Engineer: The target is a CarD family transcriptional regulator from Bacillota: MFGIGDKIVYPMHGAGVIEAIEEKEILGKKRKYYVMKMPMGDMKVMVPVDNVDEIGIREVIGSDEVEQVLAVLADDRTKMPQNWNRRYRINMDKIKSGNIYEIASVVRNLMLREREKGLSTGERKMLSNAKQILISEIVLAKDICEVEAEELVEKIVK

The starting design is a 92-residue minibinder: MKEEVVKEFKKVLKKRGGDVDSLSDVKEVIAEVVEKAFKKLKEKKTEEKVIEIALLVYLELFGKEDVALSKKELDELMKFLKKLVKKEVKKQ

The predicted pose of the binder on its target:
């Protein structure tokens, strides 16, 4: 159970802050939602309270844990499969896991591949999504702005 | 019944490739699963049954498929669901 002000991560969509708890009536049934404000943009996302565990909602990592995420971005030695379908599936599973270290690994590998070989349209979309998720969590974990977090990620992936 | 609805939901998602990332996609999935579930069930399309199935599909989408909707989009979905229930009941 989370409260107003909590920093949470919605898998596949990124990190945000709970600003309210609202009740909605859907086809005669009352359901509670967290109103989650995303740090990147003015979007507010409705998170079903009864489904947080199934969705895999978790707290944003601590500021000290960001350094470990940066370490993965700097020097993760995971190799990606050559087969596009297998590569896509493995990377998507990592992003869906909600594990920020796995997501950082995907971001690193795809950024490096983009610089060396280029990415397919599907891989560009995947990188864009994974990067947005990663950056949103860094923004909230360290209380820094989006531009600062983006620059940090771009600088450290070598 | 619940098991049949979840089975049809998974089939519909598999056919689509699992990409449900817009309000339009959510509406399409719910409408398709409701239709297909009733084809497999030997039950009359009552308002109560249509509501029950629509809610099951809704919960599966928001609980398990990582669908995220804004407040405006959720309000629009609720209006769509009310219309869908009325439409399906009239079809029988």
């Amino acid at each position: 159970m989370f409260g107003i002000g909590d920093k949470i991560v919605y898998p596949m969509h990124g990190a945000g802050v709970i600003e309210a708890i609202e009740e909605k009536e859907i086809l005669g049934k009352k359901r509670k939602y967290y109103v989650m404000k995303m740090p990147m943009g003015d979007m507010k996302v409705m998170v079903p309270v009864d489904n947080v565990d199934e969705i895999g909602i978790r707290e944003v990592i601590g500021s000290d844990e960001v350094e470990q995420v940066l370490a993965v971005l700097a020097d993760d030695r995971t190799k990606m499969p050559q087969n596009w379908n297998r590569r896509y599936r493995i990377n998507m599973d990592k992003i869906k896991s909600g594990n920020i270290y796995e997501i950082a690994s995907v971001v690193r590998n795809l950024m490096l591949r983009e610089r060396e070989k280029g990415l397919s349209t599907g891989e560009r979309k995947m990188l864009s999504n994974a990067k947005q998720i990663l950056i949103s969590e860094i923004v909230l974990a360290k209380d820094i702005c989006e531009v600062e977090a983006e620059e940090l990620v771009e600088k450290i992936v070598k | 019944m619940k098991e049949e609805v979840v089975k049809e939901f998974k089939k519909v998602l598999k056919k689509r490739g699992g990409d449900v990332d817009s309000l339009s996609d959510v509406k399409e999935v719910i409408a398709e699963v409701v239709e297909k579930a009733f084809k497999k069930l030997k039950e009359k399309k009552t308002e109560e049954k249509v509501i029950e199935i629509a809610l099951l599909v809704y919960l599966e989408l928001f609980g398990k498929e990582d669908v995220a909707l804004s407040k405006k989009e959720l309000d629009e979905l609720m209006k769509f669901l009310k219309k869908l229930v009325k439409k399906e009941v009239k079809k029988q």

How does it sit on the target?

Analyst: Every structure and binding effect here is computed rather than measured. The binder uses helices 3 and 4 and the loop between them. Its I51, L55, L81 and V85 gather around target L27, and its Y58 hydrogen-bonds to target Y33. The loop's backbone bonds to target Y10, H13 and M46, while binder K71 and D75 form salt bridges with target E22 and K24, respectively.

Engineer: The first mutant has L to A at position 55 and A to Y at position 68. Binder L55, in helix 3, touches target L27 and K29, and loop residue A68 touches target Y10 and H13. Does the pair reduce the binder's hold?

Analyst: Yes, the predicted hold is greatly reduced, and no reliable bound arrangement emerges. Alanine may leave a gap, or tyrosine may crowd the loop, but their effects cannot be separated.

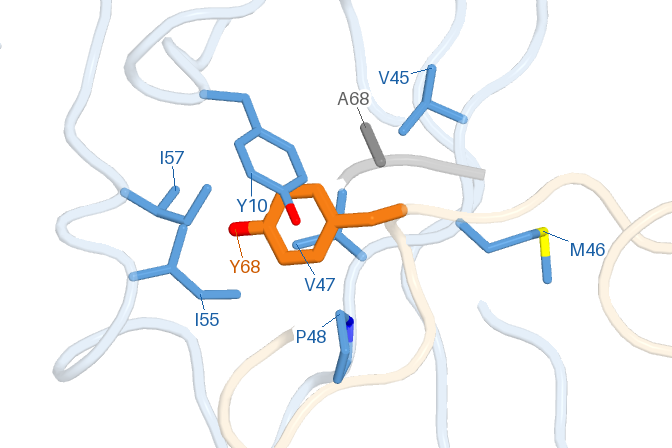
A to Y at position 68, overlaid on the earlier pose, with the old side chain gray, the new one orange and target residues including Y10, V45 and M46 blue. Here and below, any dashes link polar atoms that lie close in one sampled model; the text counts only contacts that most of the models share.

Engineer: Binder L74, in helix 4, rests against target Y33 and M46. Which binds more tightly, the mutant with L to E at position 74 or the running best?

Analyst: The running best, by a wide predicted margin. The mutant's placement is uncertain. Burying a carboxylate against aromatic and methionine side chains is probably costly.

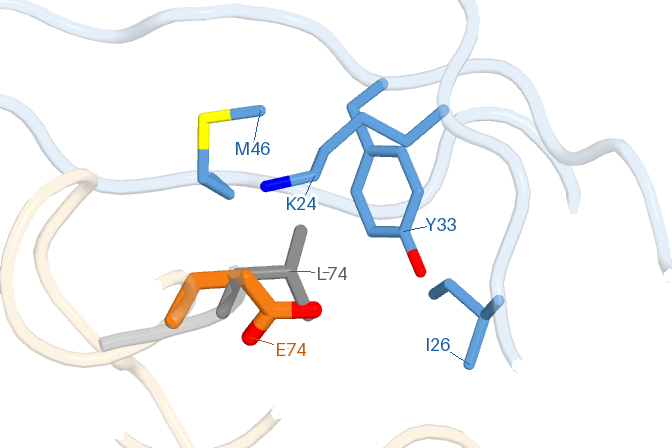
L to E at position 74, with target K24, I26, Y33 and M46.

Engineer: Does L to F at position 55, replacing the leucine against target L27 and K29, compromise recognition?

Analyst: No, predicted recognition is essentially unaffected. Phenylalanine meets target I26, K29 and R31, while binder V85 loses touch with target L27. The changes may offset each other, and leucine stays.

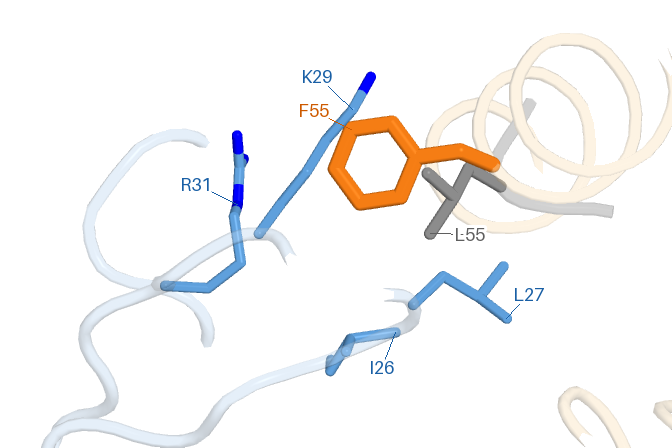
L to F at position 55, with target I26, L27, K29 and R31.

Engineer: Take F to A at position 62 with K to N at position 64, both in helix 3. Binder F62 lies against target P48, while K64 has no consistent partner. What happens to binding?

Analyst: Decline, predicted to be steep, with no dependable binding mode. Losing the ring against proline could matter, but either mutation could be responsible.

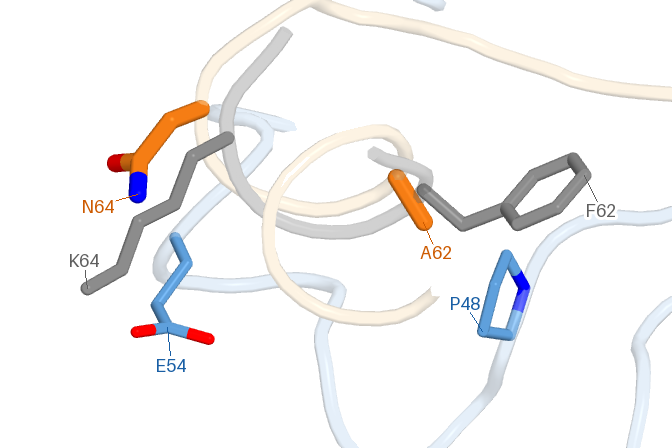
F to A at position 62 and K to N at position 64, overlaid on the earlier pose, with target P48 and E54.

Engineer: Does K to H at position 64 alone reduce the hold, given that the lysine makes no lasting contact?

Analyst: Yes, the modelled hold falls sharply, and the mutant cannot be placed reliably. The lysine's contacts do not explain this.

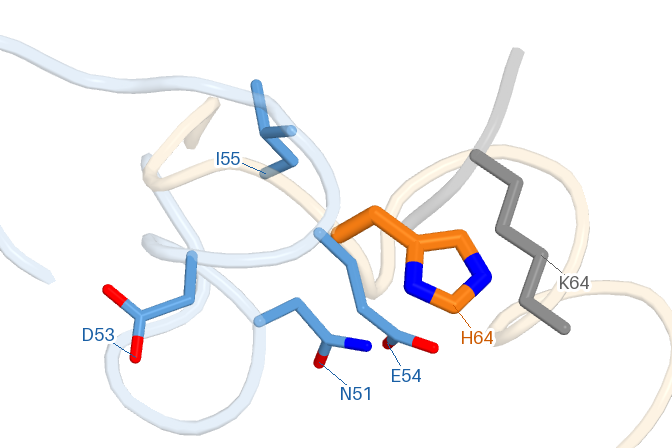
K to H at position 64, overlaid on the earlier pose, with target N51, D53, E54 and I55.

Engineer: Compare K to A at position 64, trimming that same unpartnered lysine, with the running best. Which binds more tightly?

Analyst: The running best is predicted to bind far more tightly, and the mutant has no settled placement. Since alanine is small, crowding seems an unlikely cause. The lost positive charge may matter.

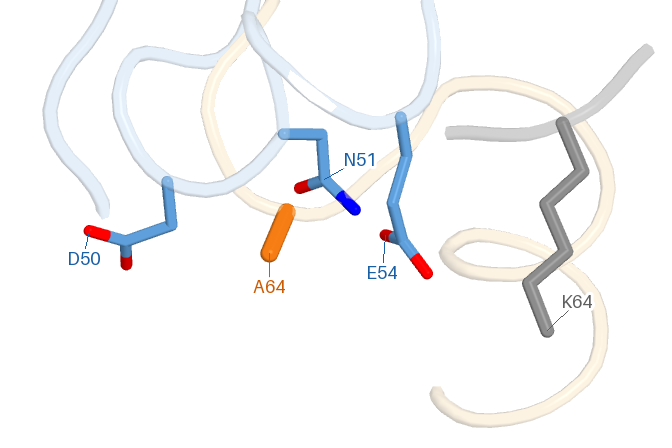
K to A at position 64, overlaid on the earlier pose, with target D50, N51 and E54.

Engineer: Binder V85, in helix 4, touches target L27. Does V to M at position 85 compromise recognition?

Analyst: Yes, predicted recognition suffers, and the new contacts are uncertain. The longer, more flexible methionine may fit poorly in the cluster around that target leucine.

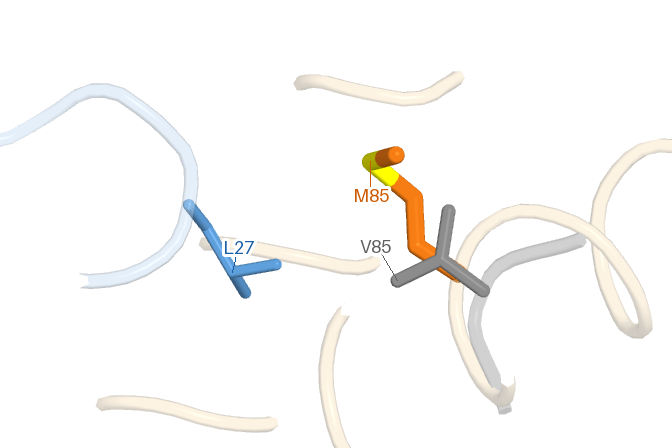
V to M at position 85, with target L27.

Engineer: Binder M78, also in helix 4, lies against target K24 and I26. What verdict describes the effect of M to Y at position 78?

Analyst: Decline, as computed, with no trustworthy bound structure. A bulky, rigid ring may be hard to accommodate beside this target strand.

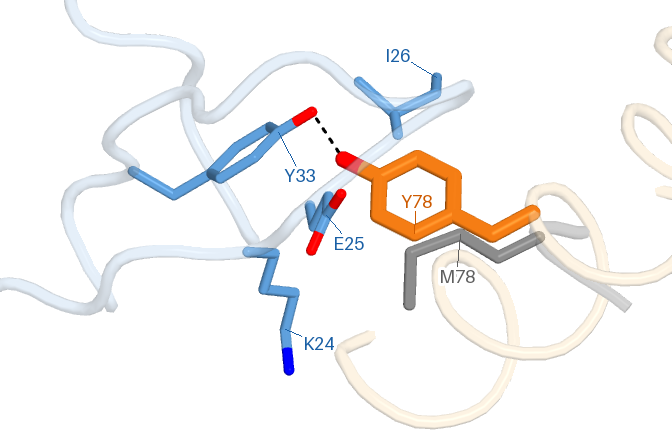
M to Y at position 78, with target K24, E25, I26 and Y33.

Engineer: Does L to V at position 74, shortening the side chain against target Y33 and M46, loosen the hold?

Analyst: Yes, the predicted hold weakens, though less than with glutamate, and the placement is again unclear. Valine remains hydrophobic but probably lacks leucine's reach.

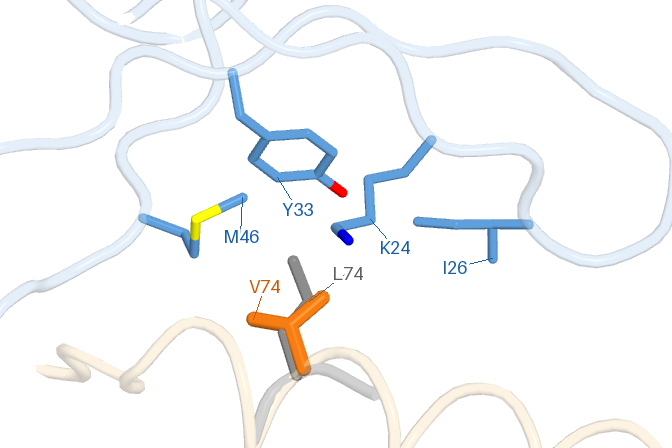
L to V at position 74, with target K24, I26, Y33 and M46.

Engineer: K to T at position 64 again replaces the lysine without a regular partner. Which binds more tightly, this mutant or the running best?

Analyst: The running best, still the starting design, by a large computed margin. The mutant finds no convincing placement. Every replacement here removes a positive charge, so attraction to the acidic patch around target E54 is a plausible explanation.

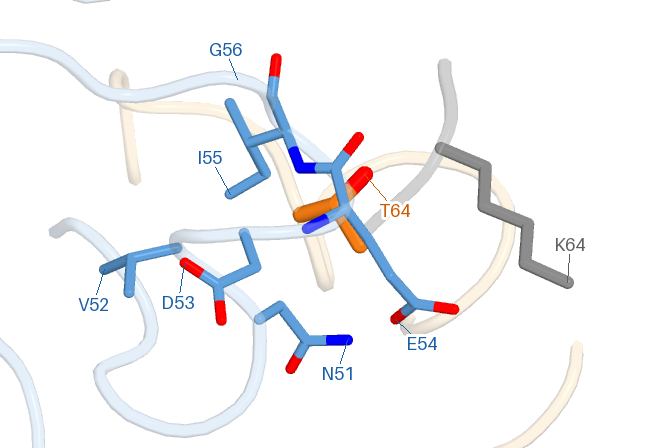
K to T at position 64, overlaid on the earlier pose, with target residues including N51, D53 and E54.

Engineer: Binder S70, in the loop, only grazes target K44, V45 and M46. Does S to T at position 70 compromise recognition?

Analyst: No, predicted recognition improves, and this becomes the running best. Threonine rests against target M43, probably helped by its extra methyl group.

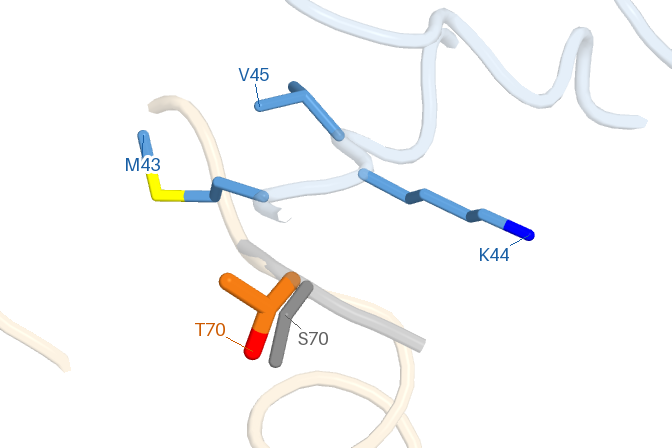
S to T at position 70, with target M43, K44 and V45.

Engineer: Binder loop residue D66 touches target M12 and makes a backbone hydrogen bond to target H13. What does D to G at position 66 bring?

Analyst: Improvement in predicted binding, so it is carried forward with T70. Glycine only brushes target Y10 and H13. Elsewhere, binder K64 gains a backbone hydrogen bond to target E54, and binder K71 pairs backbones with target K44, though binder F62 leaves target P48. Glycine's flexibility may let its neighbours settle more favorably.

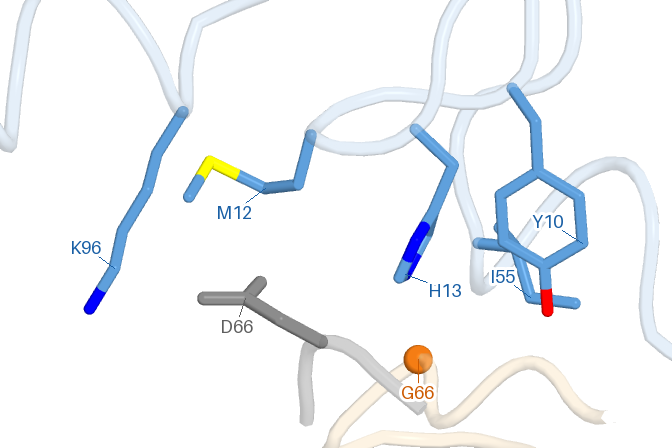
D to G at position 66, with target residues including Y10, M12 and H13.

Engineer: Binder I53, in helix 3, has no persistent target contact. Does I to V at position 53 reduce the hold?

Analyst: No, the expected hold is about the same, so isoleucine stays. Valine also lacks a partner, which probably explains the tolerance, although binder K71 now touches target K24.

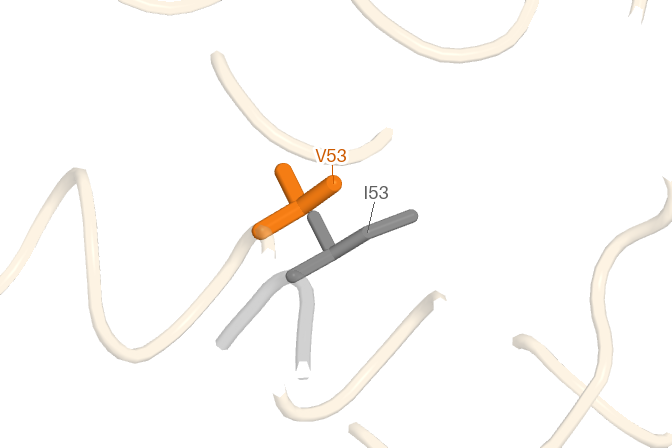
I to V at position 53, with no target residue near enough to draw.

Engineer: Consider K to H at position 71 with L to K at position 74. Binder K71 has its salt bridge to target E22 and backbone bond to K44, touches M46 and sits near the target's like-charged K24. Binder L74 covers target Y33 and M46. Does the mutant or the running best bind more tightly?

Analyst: The running best, by far, in the prediction. The mutant's contacts cannot be assigned. A charge at position 74 would fit the glutamate result, but losing the salt bridge could also contribute.

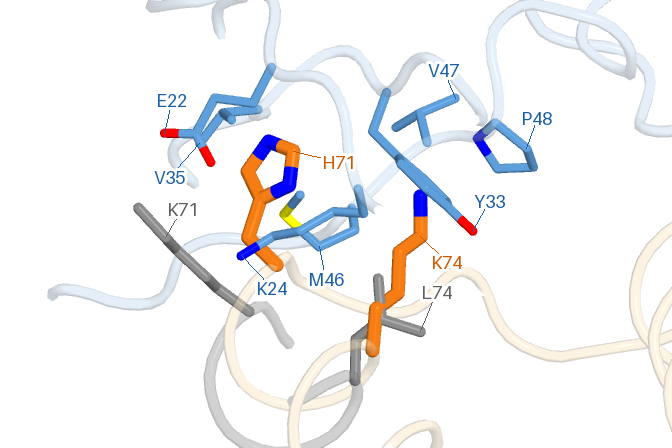
K to H at position 71 and L to K at position 74, overlaid on the earlier pose, with target residues including E22, K24, Y33 and M46.

Engineer: Now take G to N at position 63 with M to D at position 78. Binder G63, in helix 3, skims target N51, E54 and I55, and binder M78 touches target K24 and I26. Does the pair compromise recognition?

Analyst: No, predicted recognition improves greatly, and both mutations join the running best. Binder N63 nestles against target N51 and E54 and hydrogen-bonds to both. Binder D78 touches target I26 and hydrogen-bonds to the backbone of L27. Binder L59 picks up target R31, and binder F62 meets target P48 and I55. Meanwhile, binder K64 loses its backbone bond and packing with target E54, and binder A68 leaves target Y10. The new hydrogen bonds may anchor both helices, but neither mutation can be credited alone.

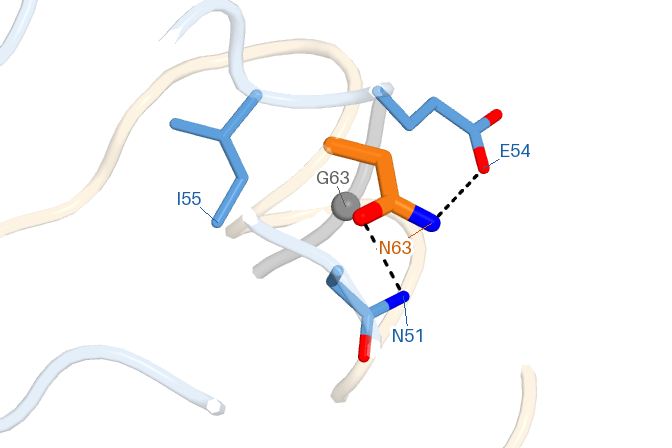
G to N at position 63, with target N51, E54 and I55.

Engineer: Binder V67, in the loop, makes a backbone hydrogen bond to target Y10. What is the binding consequence of V to I at position 67?

Analyst: None to speak of is predicted, and valine stays. Isoleucine keeps the bond, which presumably depends little on the side chain.

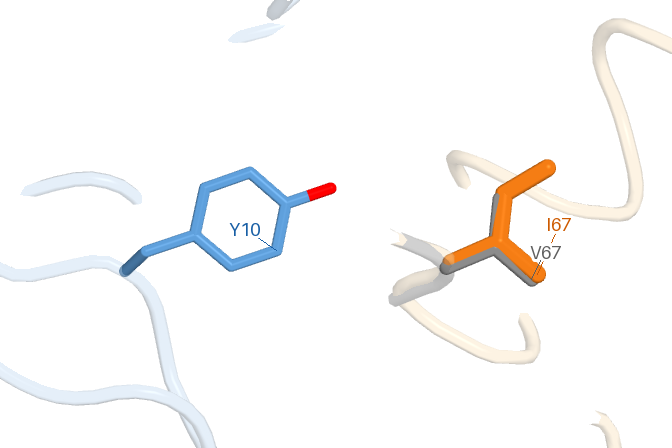
V to I at position 67, with target Y10.

Engineer: Binder D75, in helix 4, forms a salt bridge with target K24. Does D to Y at position 75 reduce the hold?

Analyst: No, the modelled hold is much the same, and aspartate stays. Tyrosine finds no regular partner, binder L74 loses contact with target K24, and binder K71 lies near that like charge. The salt bridge may contribute little overall.

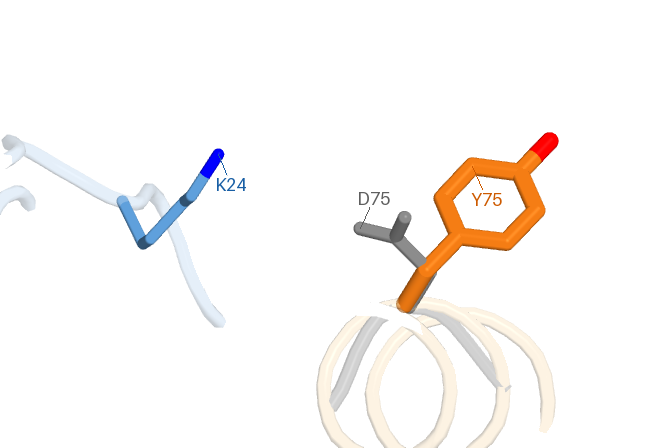
D to Y at position 75, with target K24.

Engineer: Binder L55 now touches target I26, L27 and K29. Which binds more tightly, the mutant with L to I at position 55 or the running best?

Analyst: Neither; they are predicted to be about equivalent, and leucine stays. Isoleucine keeps target L27 and K29 but loses I26, apparently preserving enough hydrophobic contact.

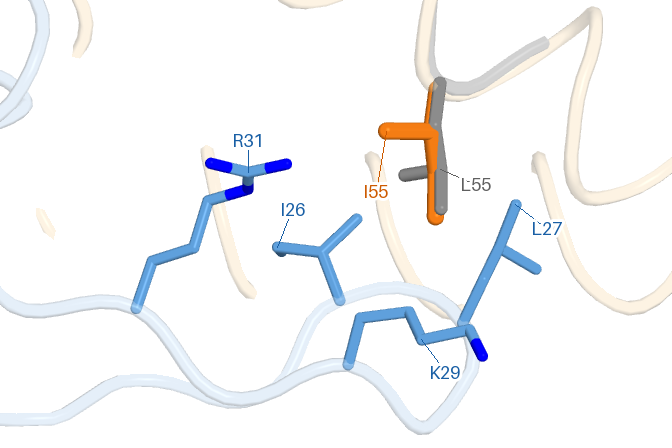
L to I at position 55, with target I26, L27, K29 and R31.

Engineer: Which design is best overall?

Analyst: The one with G to N at position 63, D to G at position 66, S to T at position 70 and M to D at position 78. It is predicted to bind far better than the start, with a confidently modelled interface.

Its sequence is: MKEEVVKEFKKVLKKRGGDVDSLSDVKEVIAEVVEKAFKKLKEKKTEEKVIEIALLVYLELFNKEGVALTKKELDELDKFLKKLVKKEVKKQ

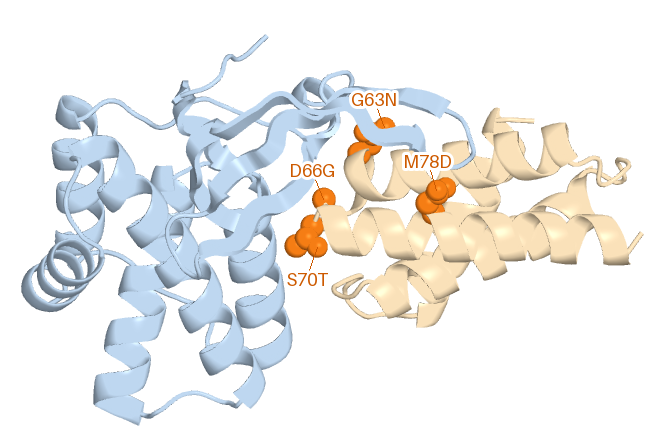
The whole final complex, with the target pale blue, the binder pale orange and side chains that differ from the start as orange spheres.

Engineer: What does this target want from a binder?

Analyst: The predictions favor leucine at binder position 74, against target Y33 and M46, and a hydrophobic cluster from positions 51, 55, 81 and 85 around target L27. Position 55 accepts leucine, isoleucine or phenylalanine. They favor lysine at 64, which forms a salt bridge with target E54 in the final design. Asparagine at 63 and aspartate at 78 are favored as a pair, both offering short hydrogen-bonding side chains.

In the loop, they favor glycine at 66 and threonine at 70, alongside backbone bonds to target Y10, H13 and M46. Binder Y58, F62 and K71 engage target Y33, P48 and E22, respectively, though no mutant isolates their contributions. Positions 53, 67 and 75 tolerate the substitutions tried.

The predictions argue against replacing lysine at 64, shortening or charging the side chain at 74, and placing tyrosine at 78 or methionine at 85.